# Side-chain requirements of a nanobody interface with a Fido domain-containing protein

The surface that this nanobody covers on its target, a Fido domain-containing protein, is mostly helical, with additional contacts in loops. It combines a charged stretch of glutamates and arginines with a nonpolar patch of leucine, valine and alanine. All structures described here are computed models of the target with its binder, and every binding outcome is a prediction drawn from them.

Target sequence: MPEGLTLAEVLELHDRQIARYGGSSGLREPGLLESALAQPTQELFGQARYPSVPAQAAAYLYFISRAHAFVDANKRTALNCALVWLALHGLRLTLTPDEVFDLTLQVAQGHFSLGEVIERFEGAT

Starting nanobody (VHH, 114 residues): QVQLQESGGGLVQAGGSLRLSCAASGSSIKNSPVGWYRQAPGKQREFVAISIGGSTYYAGSVKGRFTISRDNAKNTVYLQMNSLEPEDTAVYYCNVLEGRAQYWGQGTQVTVSA

In silico complex, binder last:
């Protein structure tokens, strides 16, 4: 199992979102993306900061969507990263497509704390 | 909306091979992450293989023996399974991440006899 999503993998996921659903390609802030990708699997004092896989997936959604490092498809990429992380661990999100879209939009707009997003993901896996 | 149908499972002796197919309909799976998972009786569903763009990942227990691939013209994902072992016995599911959701097939049974 990978220790976290790599920058190269996330760029590939972003490219597929642009190819599939449209928008302008481009990574405006590579440093912000790299910082966002470091968070979900971070360890503090020898312990995982986000100890469950759903919490790590929520962190991918949260940090990528809020970093807004791409020209377009920040929300779509953040959601796809979270879903890929769940899938790598044999988990699925039970939210409906509309619920997932609404959650992702609200996260990108800053309307939820990370803790609230984690609770939603843990309750829906 | 994507519908997935696995096929190609069956009974095989240890050391044998099978190729599983997962036919997708309703939407193109080109550019989507696709994967294979399995569930043995009484166990949790576990990861087998995933294709994310040009990258492939395998569970340690199948690496070197199993290969995931896709044929975009047929909108189909494959799992080539070689050197099968009794521990590979499970129902195998394909999965596609399309848009906002994961889509799952109904599964195909693989049984490996000693």
């Amino acid at each position: 199992m990978p220790e976290g999503l790599t920058l190269a993998e996330v760029l590939e996921l972003h490219d597929r979102q642009i190819a599939r659903y449209g928008g302008s390609s481009g990574l405006r802030e590579p440093g912000l993306l790299e910082s966002a990708l470091a968070q979900p699997t971070q360890e503090l004092f020898g312990q995982a900061r986000y100890p469950s896989v759903p919490a790590q997936a929520a962190a991918y959604l949260y940090f990528i969507s809020r970093a807004h490092a791409f020209v377009d498809a920040n929300k779509r990429t953040a959601l796809n990263c979270a879903l890929v992380w769940l899938a790598l661990h044999g988990l699925r999100l039970t939210l409906t497509p509309d619920e997932v879209f609404d959650l992702t939009l609200q996260v990108a707009q800053g309307h939820f704390s990370l803790g609230e997003v984690i609770e939603r993901f843990e309750g829906a896996t | 909306q994507v519908q997935l149908q696995e096929s190609g499972g069956g009974l095989v002796q240890a050391g044998g091979s099978l190729r599983l197919s997962c036919a997708a309909s309703g939407s193109s799976i080109k550019n989507s992450p696709v994967g294979w998972y399995r569930q043995a009786p009484g166990k949790q569903r576990e990861f087998v293989a995933i294709s994310i763009g040009g990258s492939t990942y395998y569970a340690g227990s199948v690496k070197g023996r199993f290969t995931i691939s896709r044929d975009n013209a047929k909108n189909t994902v494959y799992l080539q399974m070689n050197s099968l072992e009794p521990e590979d016995t499970a129902v195998y599911y394909c999965n596609v991440l399309e848009g906002r959701a994961q889509y799952w097939g109904q599964g195909t049974q693989v049984t490996v006899s000693a």

Residues are numbered sequentially along each chain, without an antibody numbering scheme. In the starting complex, binder residues P33, I52 and L97, one from each CDR loop, converge on target V84, while framework residues Y37 and F47 cover target A87 and L88. Binder Y57 and E98 engage the charged stretch at target E9 and R20. Each step makes one change to the best design so far, called the incumbent, and is judged against it.

## Step 1: I52V

Changing I52 to valine in CDR2 reduces predicted binding. The isoleucine lies against target L13 and V84, whereas the variant cannot be placed reliably on the target. Valine is one carbon smaller and may fall short of this nonpolar surface. The starting design remains the incumbent.

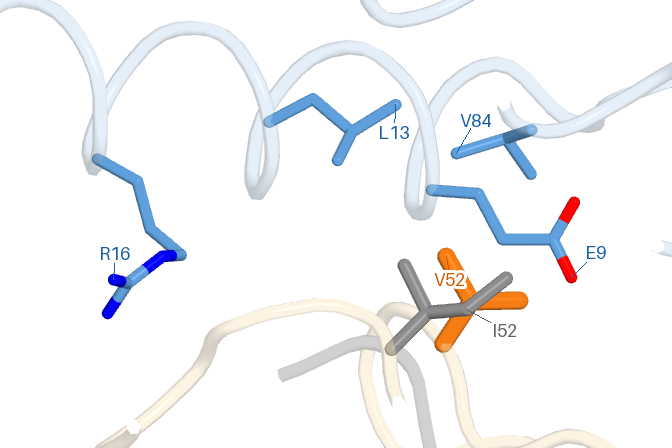
Binder change I52V, with the old side chain in gray, the new one in orange and target E9, L13, R16 and V84 in blue. Only one of the repeated predictions is pictured each time, with dashes for its possible hydrogen bonds; the discussion ignores those that don't recur across predictions.

## Step 2: S55A

S55A, also in CDR2, brings a large predicted loss and is discarded. The serine only grazes target E9, yet the alanine variant has no dependable modeled position. So light a contact does not explain the result, although the hydroxyl might help to shape the loop.

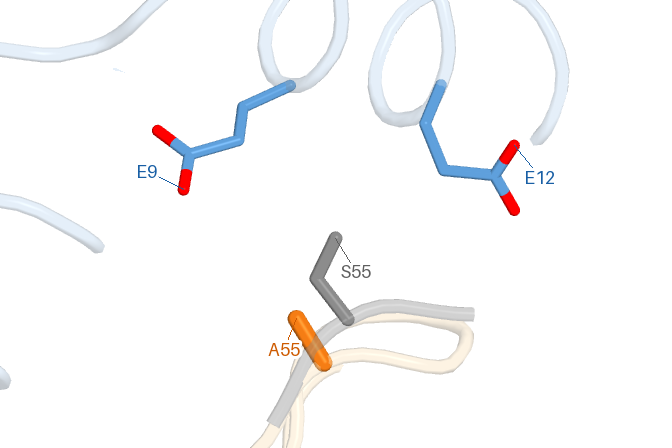
Binder change S55A beside target E9 and E12.

## Step 3: I50V

With I50V in CDR2, predicted binding is essentially unchanged. Both side chains rest against target L88, which suggests that the extra carbon is dispensable here. Elsewhere, binder E98 loses its packing against target R20 at no evident net cost. The incumbent keeps I50.

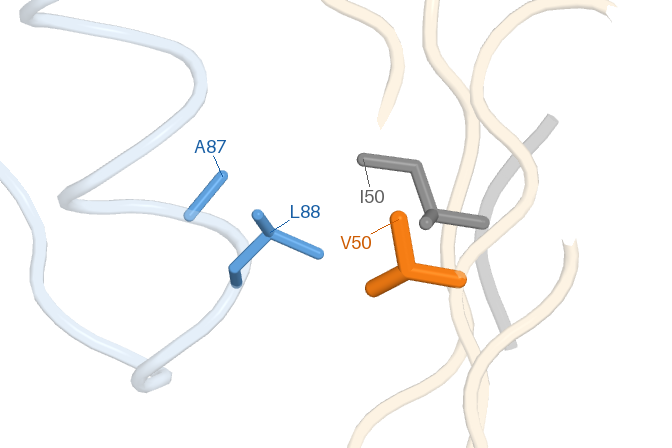
Binder change I50V with target A87 and L88.

## Step 4: E98Q

The CDR3 change E98Q lowers predicted affinity. The glutamate lies along target R20 and forms a salt bridge with it, while the variant's placement is uncertain. Glutamine has nearly the same shape but is neutral, so the charge is probably what matters. E98 stays.

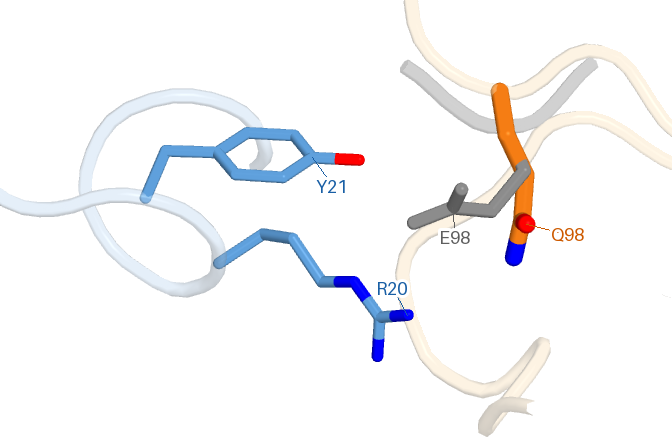
Binder change E98Q, laid onto the incumbent's pose, with target R20 and Y21.

## Step 5: I52L

I52L outperforms the incumbent in silico. Leucine keeps the contact with target V84, exchanges target L13 for E9, and makes a backbone hydrogen bond to target R16. Nearby, binder G54 gains a backbone hydrogen bond to target E12. Isoleucine and valine both branch next to the backbone, and leucine's more distant branch may let CDR2 settle closer to the helix. I52L is carried forward.

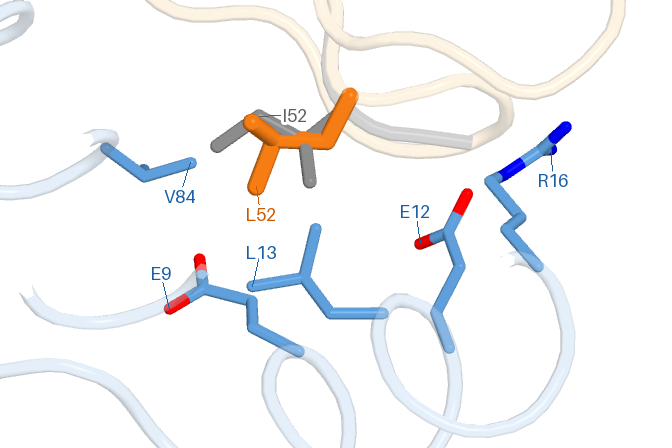
Binder change I52L among target E9, E12, L13, R16 and V84.

## Step 6: G53Q

Predicted binding is greatly reduced by G53Q in CDR2, and the change is dropped. The glycine makes only glancing contact with target E12 and R16, and no trustworthy complex emerges with glutamine. There may be little room for a side chain, or the loop may need a backbone geometry that glycine adopts most easily.

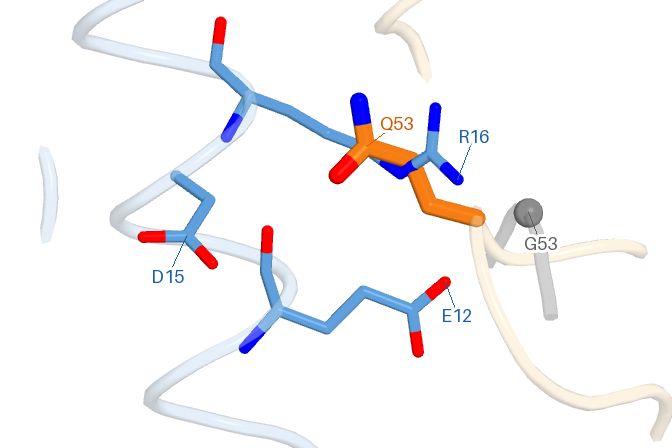
Binder change G53Q, superimposed on the incumbent's pose, near target E12, D15 and R16.

## Step 7: A101L

A101L in CDR3 ranks far lower than the incumbent. The alanine's methyl group meets target P97, but the leucine variant finds no well-defined position. A plausible reading is that the larger side chain crowds an already close fit. Alanine is retained.

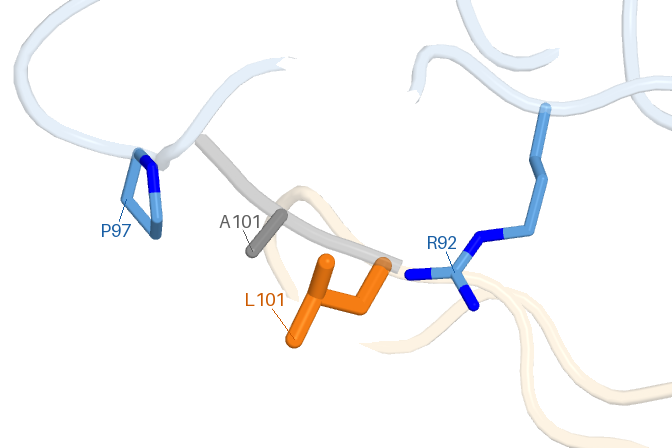
Binder change A101L with target R92 and P97.

## Step 8: E98Y

Replacing E98 with tyrosine gives much lower predicted affinity. In the incumbent, this glutamate lies against target R20, forms a salt bridge with it and hydrogen bonds to target Y21. The variant's contacts cannot be assigned reliably. Like glutamine, tyrosine removes the charge, and its bulk may account for the heavier penalty. The incumbent stands.

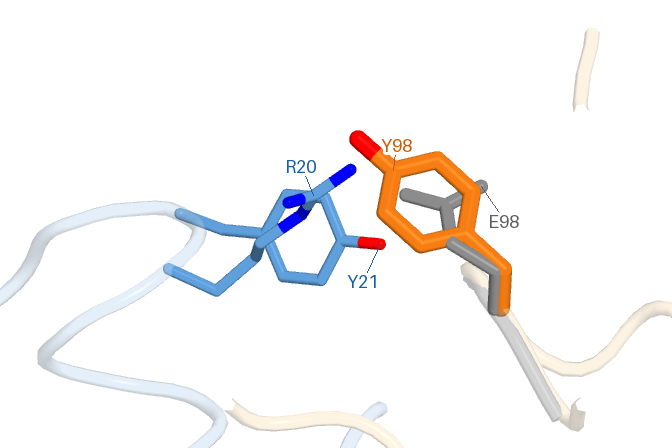
Binder change E98Y, overlaid on the incumbent's pose, beside target R20 and Y21.

## Step 9: Y57S

A large predicted loss follows Y57S in CDR2. The tyrosine contacts target P2, E9 and L88 and hydrogen bonds to E9, while the serine variant yields no convincing arrangement. Serine also carries a hydroxyl, but it is probably too short to span these partners. The change is not kept.

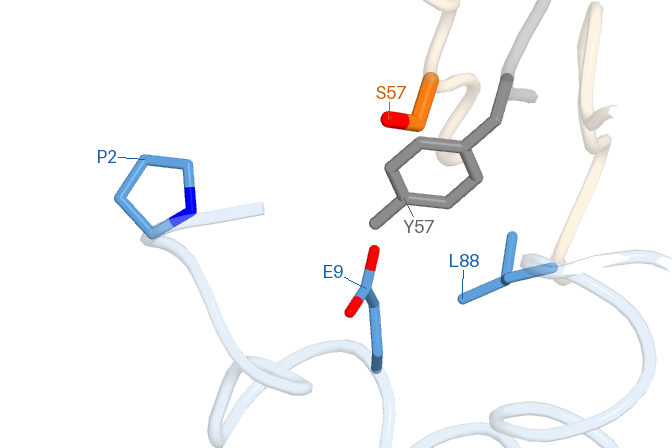
Binder change Y57S with target P2, E9 and L88.

## Step 10: N31I

N31I in CDR1 underperforms in silico. Isoleucine touches target R16, as asparagine does, and adds a backbone hydrogen bond to it, while binder L52 picks up contact with target L13. However, binder K30 and L52 both lose their backbone hydrogen bonds to target R16. These losses appear to outweigh the gains, so the incumbent keeps asparagine.

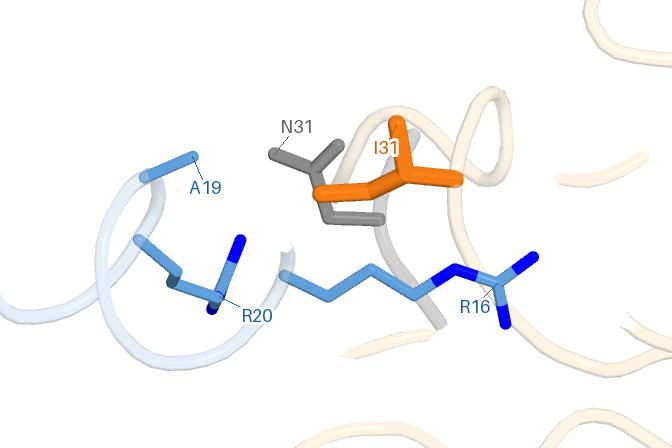
Binder change N31I near target R16, A19 and R20.

## Step 11: G53D

With G53D, predicted affinity is far lower, and glycine stays. The marginal contacts with target E12 and R16 give way to an unresolved binding mode. Aspartate could be repelled by target E12, but neutral glutamine also fares badly here, so limited space or backbone geometry is the likelier shared cause.

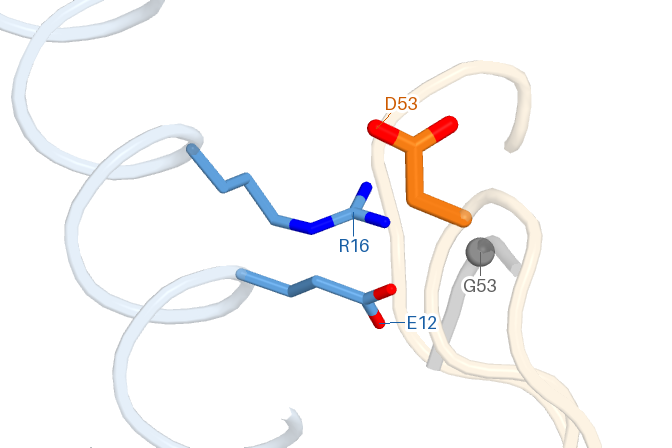
Binder change G53D with target E12 and R16.

## Step 12: P33G

P33G in CDR1 sharply reduces predicted binding. The proline sits against target V84, and the glycine variant cannot be positioned with confidence. Proline supplies both a nonpolar ring and a restrained backbone, and losing either could be responsible. P33 is retained.

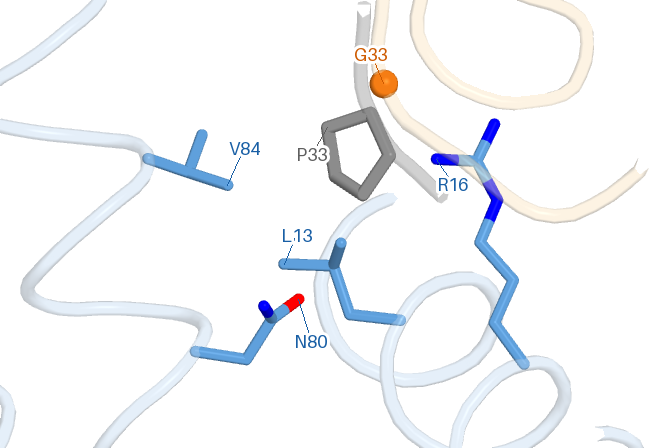
Binder change P33G with target L13, R16, N80 and V84.

## Step 13: L97W

The CDR3 variant L97W ranks far below the incumbent and is set aside. Leucine fits against target L83 and V84, whereas the tryptophan variant lacks a reliable placement. Both residues are hydrophobic, which suggests that the large, rigid indole is a poor match for the available space.

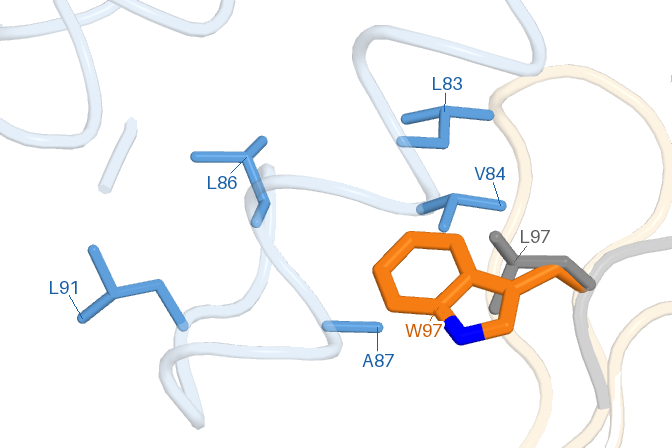
Binder change L97W, laid onto the incumbent's pose, with target L83, V84, L86, A87 and L91.

## Step 14: N31F

With N31F, predicted binding is improved. Where asparagine leans on target R16, the phenyl ring lies against target A19 and R20, and binder R100 gains a salt bridge with target D98 elsewhere. An alanine methyl and the aliphatic stem of an arginine can offer a ring a nonpolar seat within a charged surface. Unlike isoleucine, phenylalanine also preserves the backbone hydrogen bonds from binder K30 and L52 to target R16, which may explain their opposite outcomes. N31F joins I52L in the incumbent.

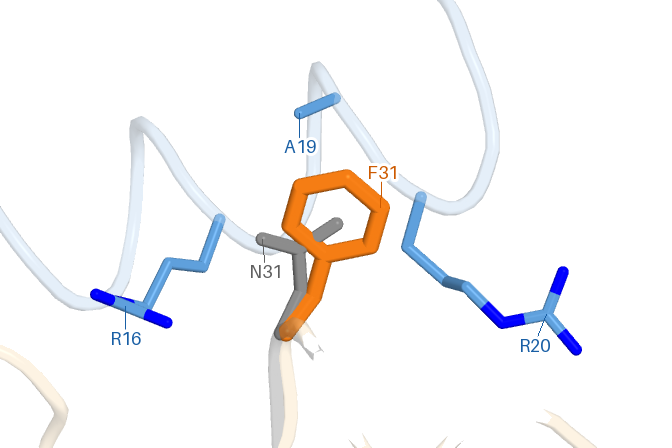
Binder change N31F beside target R16, A19 and R20.

## Step 15: G99E

G99E in CDR3 leaves predicted affinity about the same. The glycine's backbone hydrogen bond to target Y21 is replaced by packing against target Y21 and R76, and binder S28 gains a backbone hydrogen bond to target R20. The exchange appears roughly even, and G99 remains.

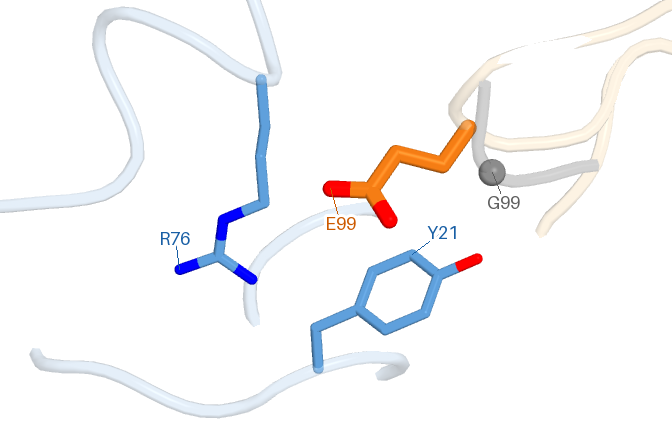
Binder change G99E with target Y21 and R76.

## Step 16: G99V

G99V produces a predicted loss and is not adopted. Like glutamate, valine trades the hydrogen bond to target Y21 for contact with target Y21 and R76, and binder S28 again bonds to target R20. The contacts therefore do not explain the difference. A branched, nonpolar side chain may suit this loop, or the neighboring arginine, less well than a flexible acid.

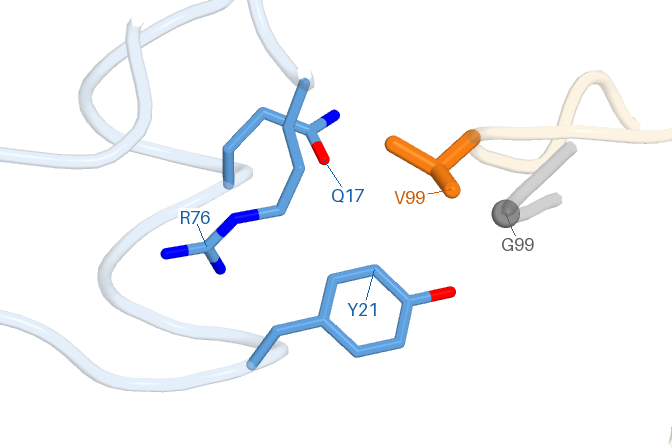
Binder change G99V near target Q17, Y21 and R76.

## Step 17: Y57H

Predicted affinity is higher with Y57H, and the change is kept. Histidine preserves the contacts with target P2 and L88 and the hydrogen bond to target E9, but no longer presses against that glutamate. Taken with the serine result, this suggests that the position needs a ring able to hydrogen bond, and that a more compact one fits more comfortably.

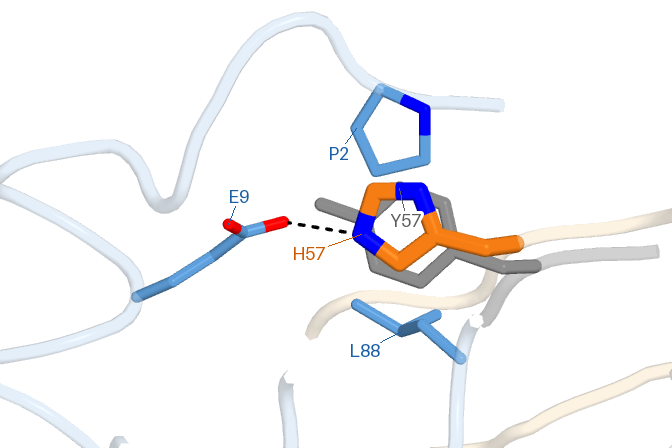
Binder change Y57H with target P2, E9 and L88.

## The resulting design

The best design overall carries N31F, I52L and Y57H. It ranks far higher than the starting nanobody in silico, and its interface is modeled with confidence.

Final sequence: QVQLQESGGGLVQAGGSLRLSCAASGSSIKFSPVGWYRQAPGKQREFVAISLGGSTHYAGSVKGRFTISRDNAKNTVYLQMNSLEPEDTAVYYCNVLEGRAQYWGQGTQVTVSA

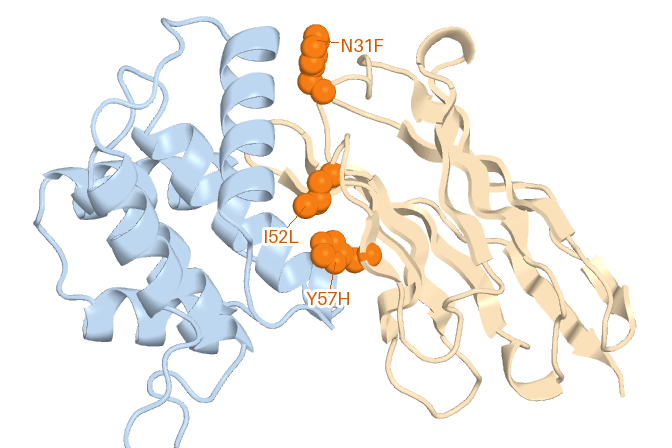
The whole final complex, with the target in pale blue, the binder in pale orange and the side chains that differ from the start as orange spheres.

## What the target asks of a binder

On the nonpolar patch formed by target L83, V84, A87 and L88, the predictions favor moderately sized hydrophobic residues in the binder's loops: proline at 33, leucine at 52 and 97, and isoleucine or valine at 50. Binder Y37 and F47 also cover this patch, and binder R100 and Q102 extend the interface toward target F101 and R92, although none of these positions is tested.

Along the charged helix, the favored binder has an acid at 98 to pair with target R20, an aromatic ring at 31 over target A19 and R20, and a compact hydrogen-bonding ring at 57 beside target E9. Backbone hydrogen bonds to target E12 and R16 also appear worth preserving.

The predictions disfavor removing the charge at binder position 98, adding bulk at 53, 97 or 101, and cutting positions 33 and 57 down to glycine and serine. Side chains that branch next to the backbone are less favored at 31, 52 and 99. Binder G53 and S55 are best left intact, since a residue with very little target contact can still be important to predicted binding.